A leucine at the end of a helix, met by both antibody chains, marked this site on the mannose-specific PTS system IIAB component of Ligilactobacillus salivarius.

Target sequence: MFGILVATHGNFAEGIKDSVDMILGEQSQFETMGLKRGQLAEDFGNVIHEKAEELLDKSENKELFILTDLFSATPYNQSVLVAHKLLENKEAKSIKIVTGVNLPLLIEVINGRMLGKDFEDIKNDTISAGENGIIEFFDMLKSKGINR

Starting antibody Fv: VH: DVQLQESGPSLVKPSQTLSLTCSVTGDSVSRGLSSWIRKFPGNRLEYMGYVDVLGKISYNPSLKSRISITRDTSKNQYYLDLNSVTTEDTATYYCANRGFKYWGQGTLVTVSA VL: DIVLTQSPATLSVTPGNSVSLSCRASQSVRKYLHWYQQKSHESPRLLIKYASELESGIPSRFRGRGRGTRFRLSINSVETEDFGMYFCQQVYNGHFTFGGGTKLEIK

Folding the sequences together gives this model.
Amino acid sequence: MFGILVATHGNFAEGIKDSVDMILGEQSQFETMGLKRGQLAEDFGNVIHEKAEELLDKSENKELFILTDLFSATPYNQSVLVAHKLLENKEAKSIKIVTGVNLPLLIEVINGRMLGKDFEDIKNDTISAGENGIIEFFDMLKSKGINR
Amino acid sequence: DVQLQESGPSLVKPSQTLSLTCSVTGDSVSRGLSSWIRKFPGNRLEYMGYVDVLGKISYNPSLKSRISITRDTSKNQYYLDLNSVTTEDTATYYCANRGFKYWGQGTLVTVSA
Amino acid sequence: DIVLTQSPATLSVTPGNSVSLSCRASQSVRKYLHWYQQKSHESPRLLIKYASELESGIPSRFRGRGRGTRFRLSINSVETEDFGMYFCQQVYNGHFTFGGGTKLEIK
Repeated sequence: MFGILVATHGNFAEGIKDSVDMILGEQSQFETMGLKRGQLAEDFGNVIHEKAEELLDKSENKELFILTDLFSATPYNQSVLVAHKLLENKEAKSIKIVTGVNLPLLIEVINGRMLGKDFEDIKNDTISAGENGIIEFFDMLKSKGINR
Repeated sequence: DVQLQESGPSLVKPSQTLSLTCSVTGDSVSRGLSSWIRKFPGNRLEYMGYVDVLGKISYNPSLKSRISITRDTSKNQYYLDLNSVTTEDTATYYCANRGFKYWGQGTLVTVSA
Repeated sequence: DIVLTQSPATLSVTPGNSVSLSCRASQSVRKYLHWYQQKSHESPRLLIKYASELESGIPSRFRGRGRGTRFRLSINSVETEDFGMYFCQQVYNGHFTFGGGTKLEIK
């Protein structure tokens, strides 16, 4: 199975893991980390690198799915740098990096892994699940003709 | 702890719709995969379909023209409808939750004129 | 469909001896293979998931191994409670199929 790493600001990664544990139960090959106040970007990147290597050691196909919060922020930027190193030195065969993690998005990653979906195909399904899981109630009523 | 119970008719006539209910206690029907599996005479197991935690459905391709799986989270139940049954649909029907971790006891459904 | 072929169809063993059951897939399922035990008049019981992961509450005498197209379930020192049917199931890429089963019976 591919590894899953959630890297965010603060306690968000641990909080979304708690929600996954509540809904789906505890998941193997699933790590979280949060950037702490005052933590240097390079120190955070070193922790990402260490956890990514542990997940890849357990992944037979050397596949890793990284999820982050804000695009272009420290968790994302450090994940990109780590991904480049791991791909260049061939510790990883394939890495996906998806920003804007939410619970529907993360659930789709975990479900795709559980259902044996192809790793290269999962990315588009997860992005769609994340987007489709965001609904404004009254806009939904207009689009459905108030049938729900 | 977690219990699953199938319910529905034990005898169905050919060409009718087979309708079964899985009642779940001790867990939420919205957690993990909620599946239907059947066992034919002769011990052959067949996966029928599932509904996942996001409400996405998948069916066995051999059944997809005749099968419907739905759920009602307020009743903590999910359902199987199999249309246009024949005597070859005679089997023991199981519901399973959290993927294939928890199984109901099974219910024998006979299709006969 | 991915066809799973289990062998032997029947395996007779004296309690205390060890056995190994085979499951062969018609194409690679990577490690997406589960093993079940089913005793008479009972529901299937999950033993091994993803080829080698022992399910919680299952005795350590059960061991799964394999990948791709070839898988084995081993039972070290068979106990009288272990007799029954054993099924493999592939859970690769959405459509899940079962093997025909191996009957484990007392010699």

All structures and binding outcomes here were computed, not measured. HC and LC denote the binder's heavy and light chains, residues without either label belong to the target, and numbering is sequential along each chain. Each variant was built on and compared with the working design, the best up to that point.

LC V91I+Y92G+G94F was predicted to be very unfavorable for binding. In CDR-L3, LC V91 and LC Y92 had grazed that leucine, L115, while LC G94 hydrogen-bonded to it, backbone to backbone. The variant had no reliable pose and was dropped. The loop may have changed shape, though no swap was isolated.

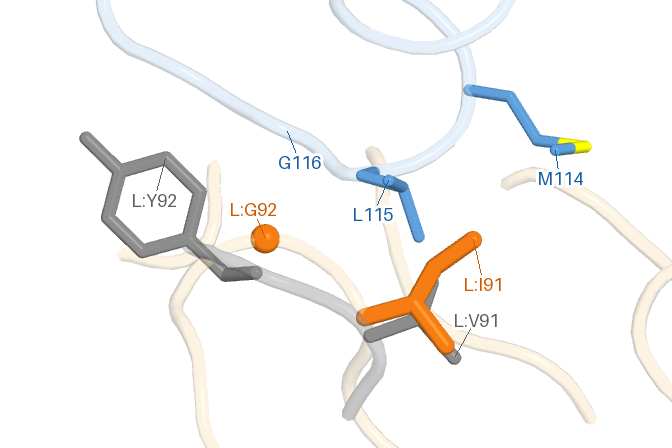
LC V91I+Y92G, overlaid on the earlier pose near M114, L115 and G116, with old side chains gray, new ones orange and target residues blue. In every panel, a dashed line is a polar contact in that particular model; the discussion ignores those that don't recur across predictions.

For LC K31V, the computed consequence was a loss in binding. The CDR-L1 lysine had rested against E60, an acid that a short, neutral valine may have suited less well in this setting. No dependable complex emerged, so lysine stayed.

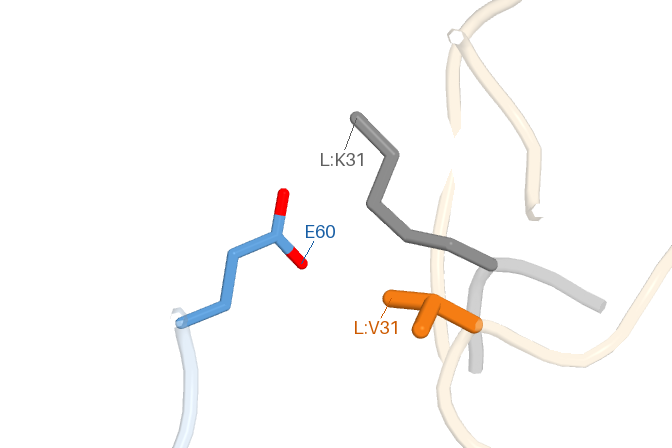
LC K31V beside target E60.

With HC L54Y and LC Y92A+N93A, the modelled binder held the target far less firmly. HC L54 had lain against hydrophobic P104 and I107, and the LC N93 backbone had bonded to L115 and G116. The new placement was uncertain, leaving the cause unassigned, and all three swaps were discarded.

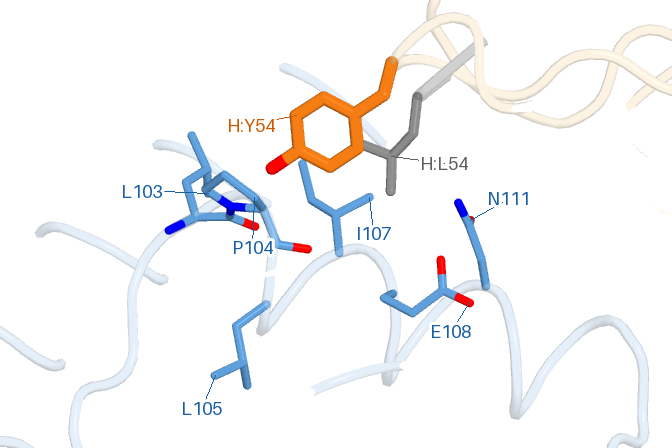
HC L54Y near target P104, I107 and E108.

Introducing HC K56R gave much looser predicted binding. The CDR-H2 lysine had formed a salt bridge with E108, close to the like charge of K117. Arginine kept the charge but gave no settled pose and was not retained. Its larger head perhaps fitted these particular surroundings poorly.

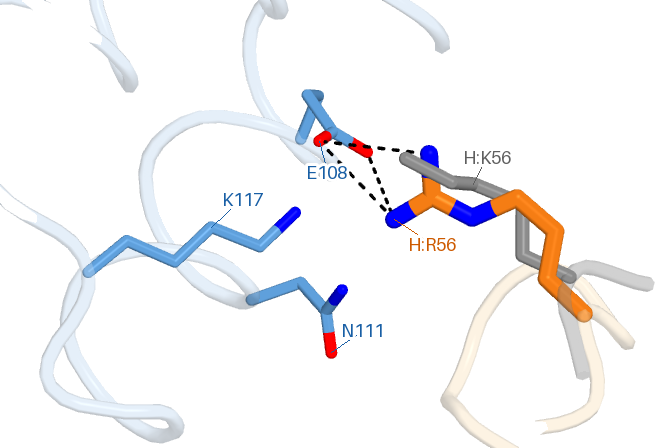
HC K56R with target E108, N111 and K117.

The binder bearing HC R31W+Y50V and LC K31V+Y32F was predicted to engage more tightly, and became the working design. LC V31 kept the E60 contact and LC F32 the G116 contact, and both reached M1, whose nonpolar side chain suits such partners. The tyrosine's hydrogen bond to the R113 backbone disappeared. Neither new HC residue made steady contact, whereas HC R31 had engaged M22 and I23, and HC Y50 had touched L115.

Elsewhere, LC R30 took over the E60 salt bridge from LC R67, HC L33 gained N111, HC R98 replaced HC V53 against L24, and LC Y50 lost its bond to the M114 backbone. No single swap could be credited, and LC K31V alone had been harmful.

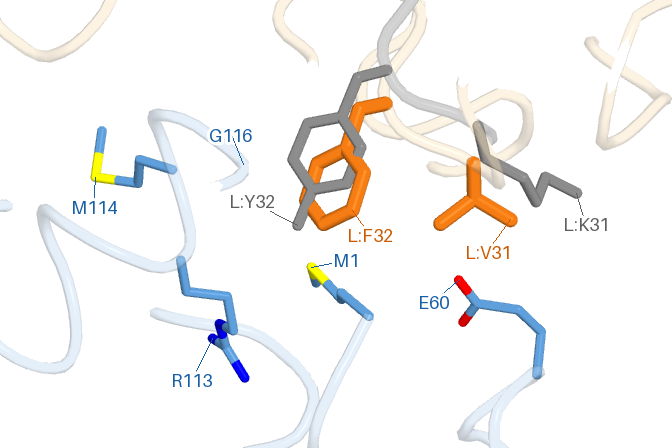
LC K31V+Y32F with target M1, E60, R113 and G116.

HC S30T with LC V31P+F96I was unfavorable for computed binding and was set aside. HC S30 had only brushed I23, but LC V31 had leaned on M1 and E60, and LC F96 on L115. Proline may have strained CDR-L1, although there was no trustworthy pose to confirm it.

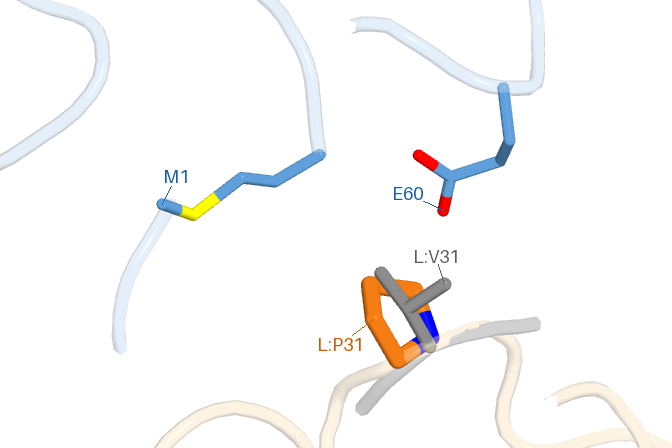
LC V31P beside target M1 and E60.

HC K56R, retried on this newer background, brought a predicted loss and was again left out. Here the lysine had paired with D125. Arginine paired with E108 instead, still near K117, while HC L33 left N111 and HC R98 left L24. The new salt bridge apparently did not repay the lost packing.

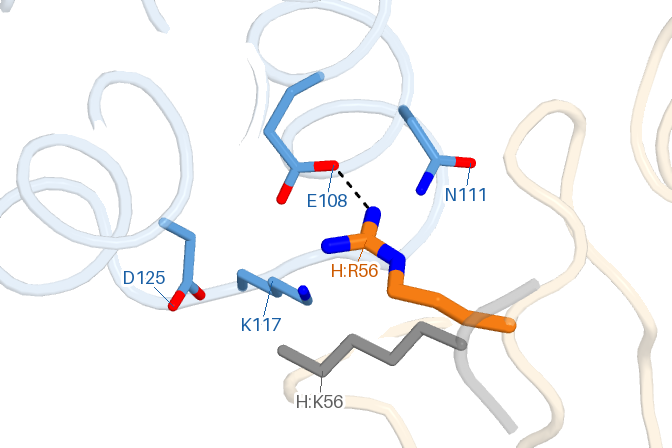
HC K56R among target E108, K117 and D125.

With LC H95Q, the binder was predicted to hold the target far less firmly, so histidine remained. It had made no lasting target contact, and the variant could not be placed reliably. The contacts did not explain this result; an effect on CDR-L3 shape was one possibility.

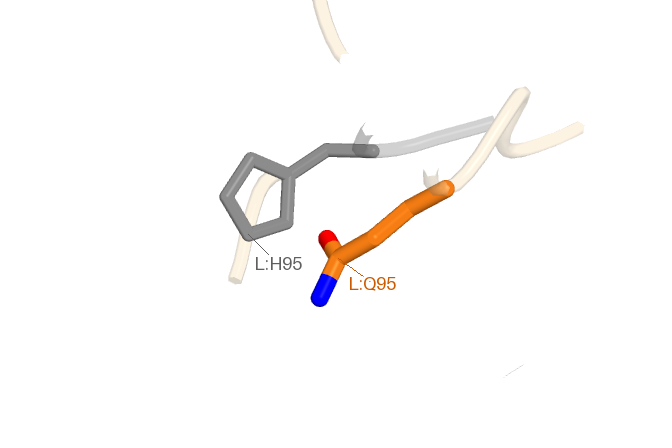
LC H95Q overlaid on the earlier pose, with no target residue close enough to draw.

Adding HC S30T and LC R30E+N93K led to much looser modelled binding, with no clear pose, and the set was rejected. LC R30 had formed salt bridges with E60 and E63 and touched N61, while LC N93 had bonded to the G116 backbone. A glutamate facing two acids was plausibly repelled, though the other swaps may have contributed.

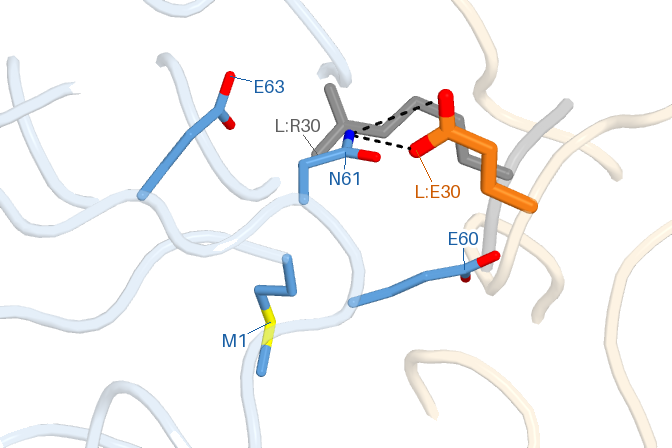
LC R30E near target E60, N61 and E63.

The variant carrying HC D52T+K56R and LC F96I engaged the target more tightly in the prediction and was carried forward. HC D52 had placed a negative charge near E108; the neutral threonine just grazed N111. HC R56 bridged to E108, replacing the lysine's pairing with D125 and its closeness to K117. LC I96 touched L115 more lightly than phenylalanine had. Since arginine alone had lost twice, removing the neighboring acid may have let it pay off, but that was not tested separately.

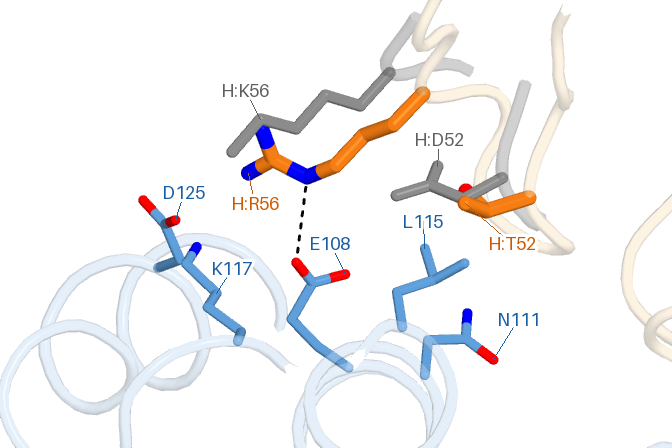
HC D52T+K56R with target E108, N111, K117 and D125.

HC L33A was computed to be highly unfavorable for binding and was not kept. This CDR-H1 leucine had nestled against N111, M114 and L115. Alanine left the pose unresolved, probably because a methyl group could not cover that largely hydrophobic patch.

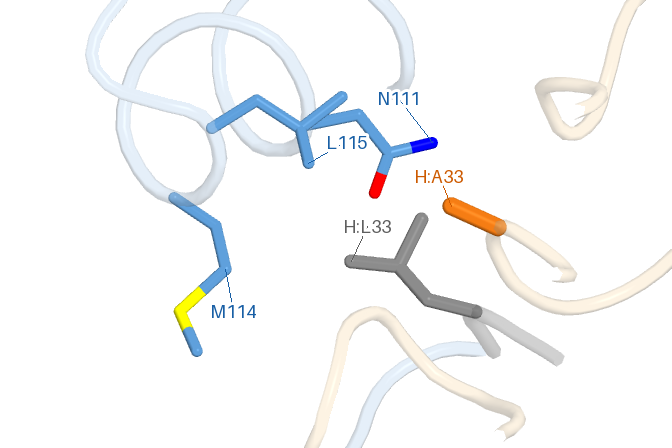
HC L33A beside target N111, M114 and L115.

For HC S28P, the predicted consequence was a gain, and the swap joined the working design. Neither residue contacted the target steadily, so contacts offered no explanation. Proline may have stiffened CDR-H1 in a useful shape.

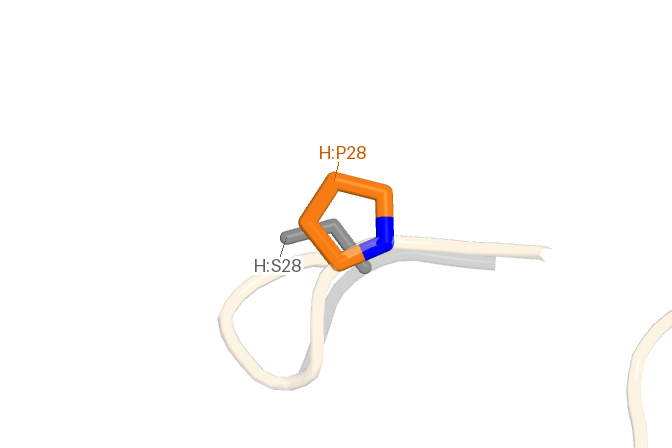
HC S28P, with no target residue near enough to show.

With HC V50Y, the modelled binder held the target more firmly, and this reversion was adopted. Valine had made no steady contact, whereas the longer aromatic side chain reached L115 again. LC V91 also settled against L115, LC N93 regained its backbone bond there, and HC R56 packed against E108, although LC R30 lost some packing with E60. Fuller enclosure of L115 was the likely benefit.

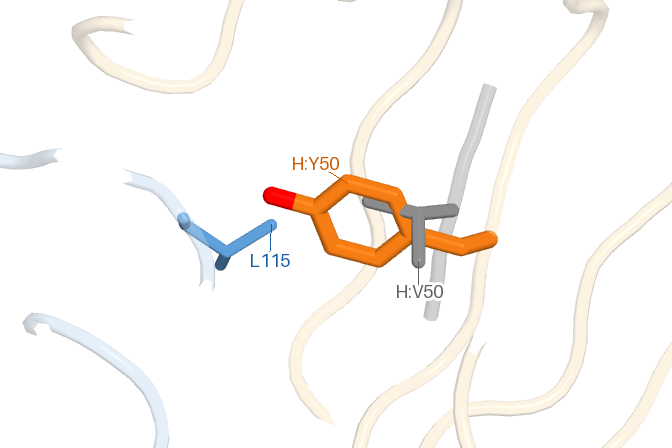
HC V50Y next to target L115.

Introducing LC Y50S loosened predicted binding, so the CDR-L2 tyrosine stayed. Its ring had lain against M1, which serine scarcely reached, and HC R56 also lost its packing with E108. A small polar group seemed a poor partner for the methionine.

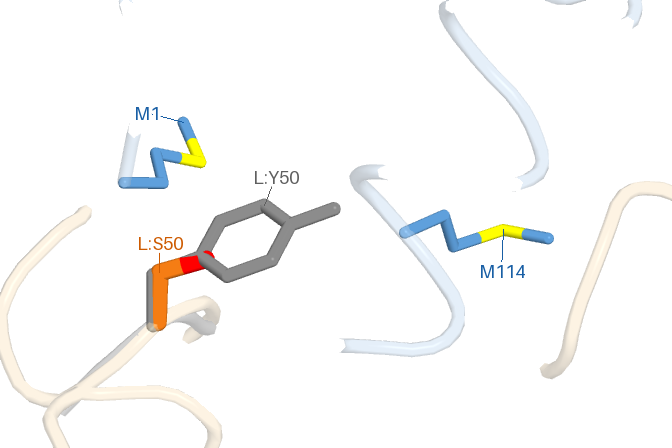
LC Y50S with target M1 and M114.

The binder bearing HC L33R+L54R and LC R30G+N93D was expected to engage far less tightly than the working design, and was abandoned. Charges replaced the leucines that had covered M114, L115, P104 and I107. Glycine removed the side chain bridging E60 and E63, and aspartate replaced an asparagine bonded to the backbone of acidic D118. Any of these could have hurt, and no credible pose distinguished them.

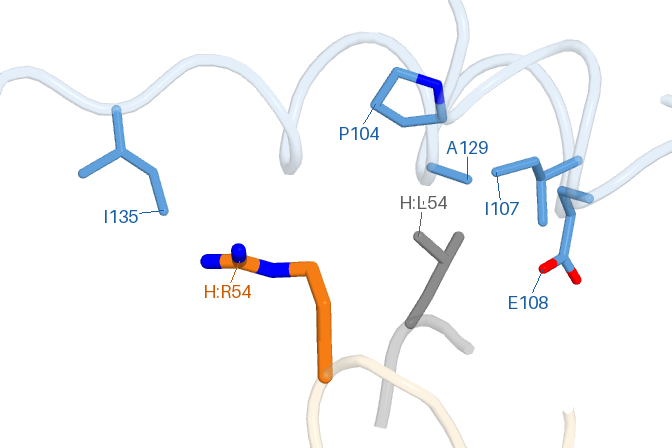
HC L54R overlaid on the earlier pose near target P104, I107 and E108.

HC L33A with LC V31S+Y50W+N93G was strongly unfavorable for predicted binding, gave no definite placement and went no further. The alanine had already been damaging alone. The other swaps altered two residues lying against M1 and one bonded to L115, G116 and D118, but their share was unknown.

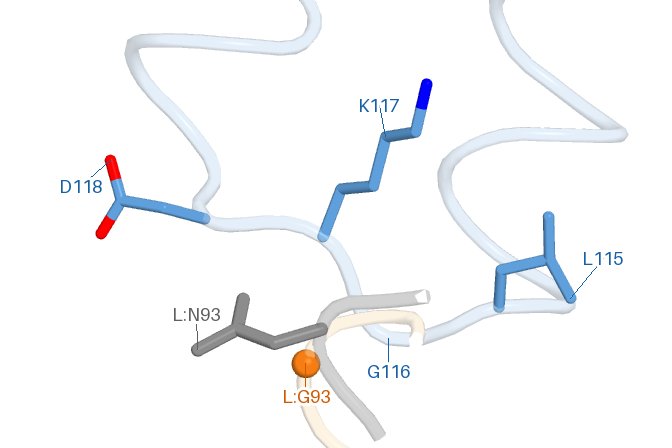
LC N93G by target L115, G116, K117 and D118.

For LC F32L, the computed consequence was a large loss, and phenylalanine was retained. Its ring had spanned M1 and G116, while leucine reached only G116. LC V31 also lost M1, LC N93 its bond to D118, and HC R56 its packing with E108. Hydrophobicity alone appeared insufficient without the ring's breadth.

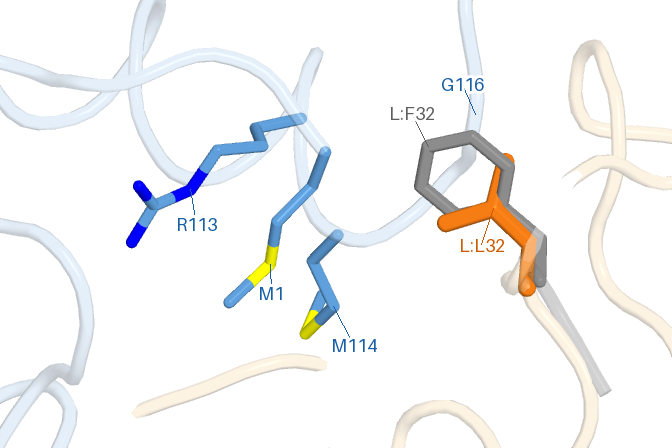
LC F32L with target M1, R113, M114 and G116.

The best design overall carried HC S28P+R31W+D52T+K56R and LC K31V+Y32F+F96I, with HC Y50 restored. It was predicted to bind far better than the start, through a confidently modelled interface in which HC W31 now rested on M22 and I23.

Final sequences: VH: DVQLQESGPSLVKPSQTLSLTCSVTGDPVSWGLSSWIRKFPGNRLEYMGYVTVLGRISYNPSLKSRISITRDTSKNQYYLDLNSVTTEDTATYYCANRGFKYWGQGTLVTVSA VL: DIVLTQSPATLSVTPGNSVSLSCRASQSVRVFLHWYQQKSHESPRLLIKYASELESGIPSRFRGRGRGTRFRLSINSVETEDFGMYFCQQVYNGHITFGGGTKLEIK

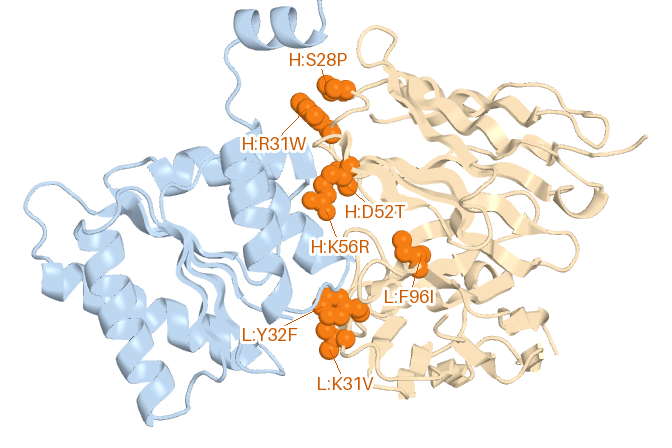
The whole final complex, with the target pale blue, the binder pale orange and side chains differing from the start as orange spheres.

Overall, the predictions favored enclosing L115 with a substantial hydrophobic side chain at HC 33, a tyrosine at HC 50 and backbone hydrogen bonds from LC N93 and LC G94. At M1 they favored aromatic rings at LC 32 and LC 50. Single swaps supported those four side chains; the case for HC L54 against P104 and I107, and for positive LC R30 facing E60 and E63, rested on combined swaps. Near E108, arginine at HC 56 was favored only in the set that also neutralized HC 52. Away from direct contact, proline at HC 28 helped. The predictions argued against shrinking the side chains around L115 and M1 in isolation, replacing LC H95 with glutamine and, less directly, putting charges on the hydrophobic patches or acids opposite the target's glutamates.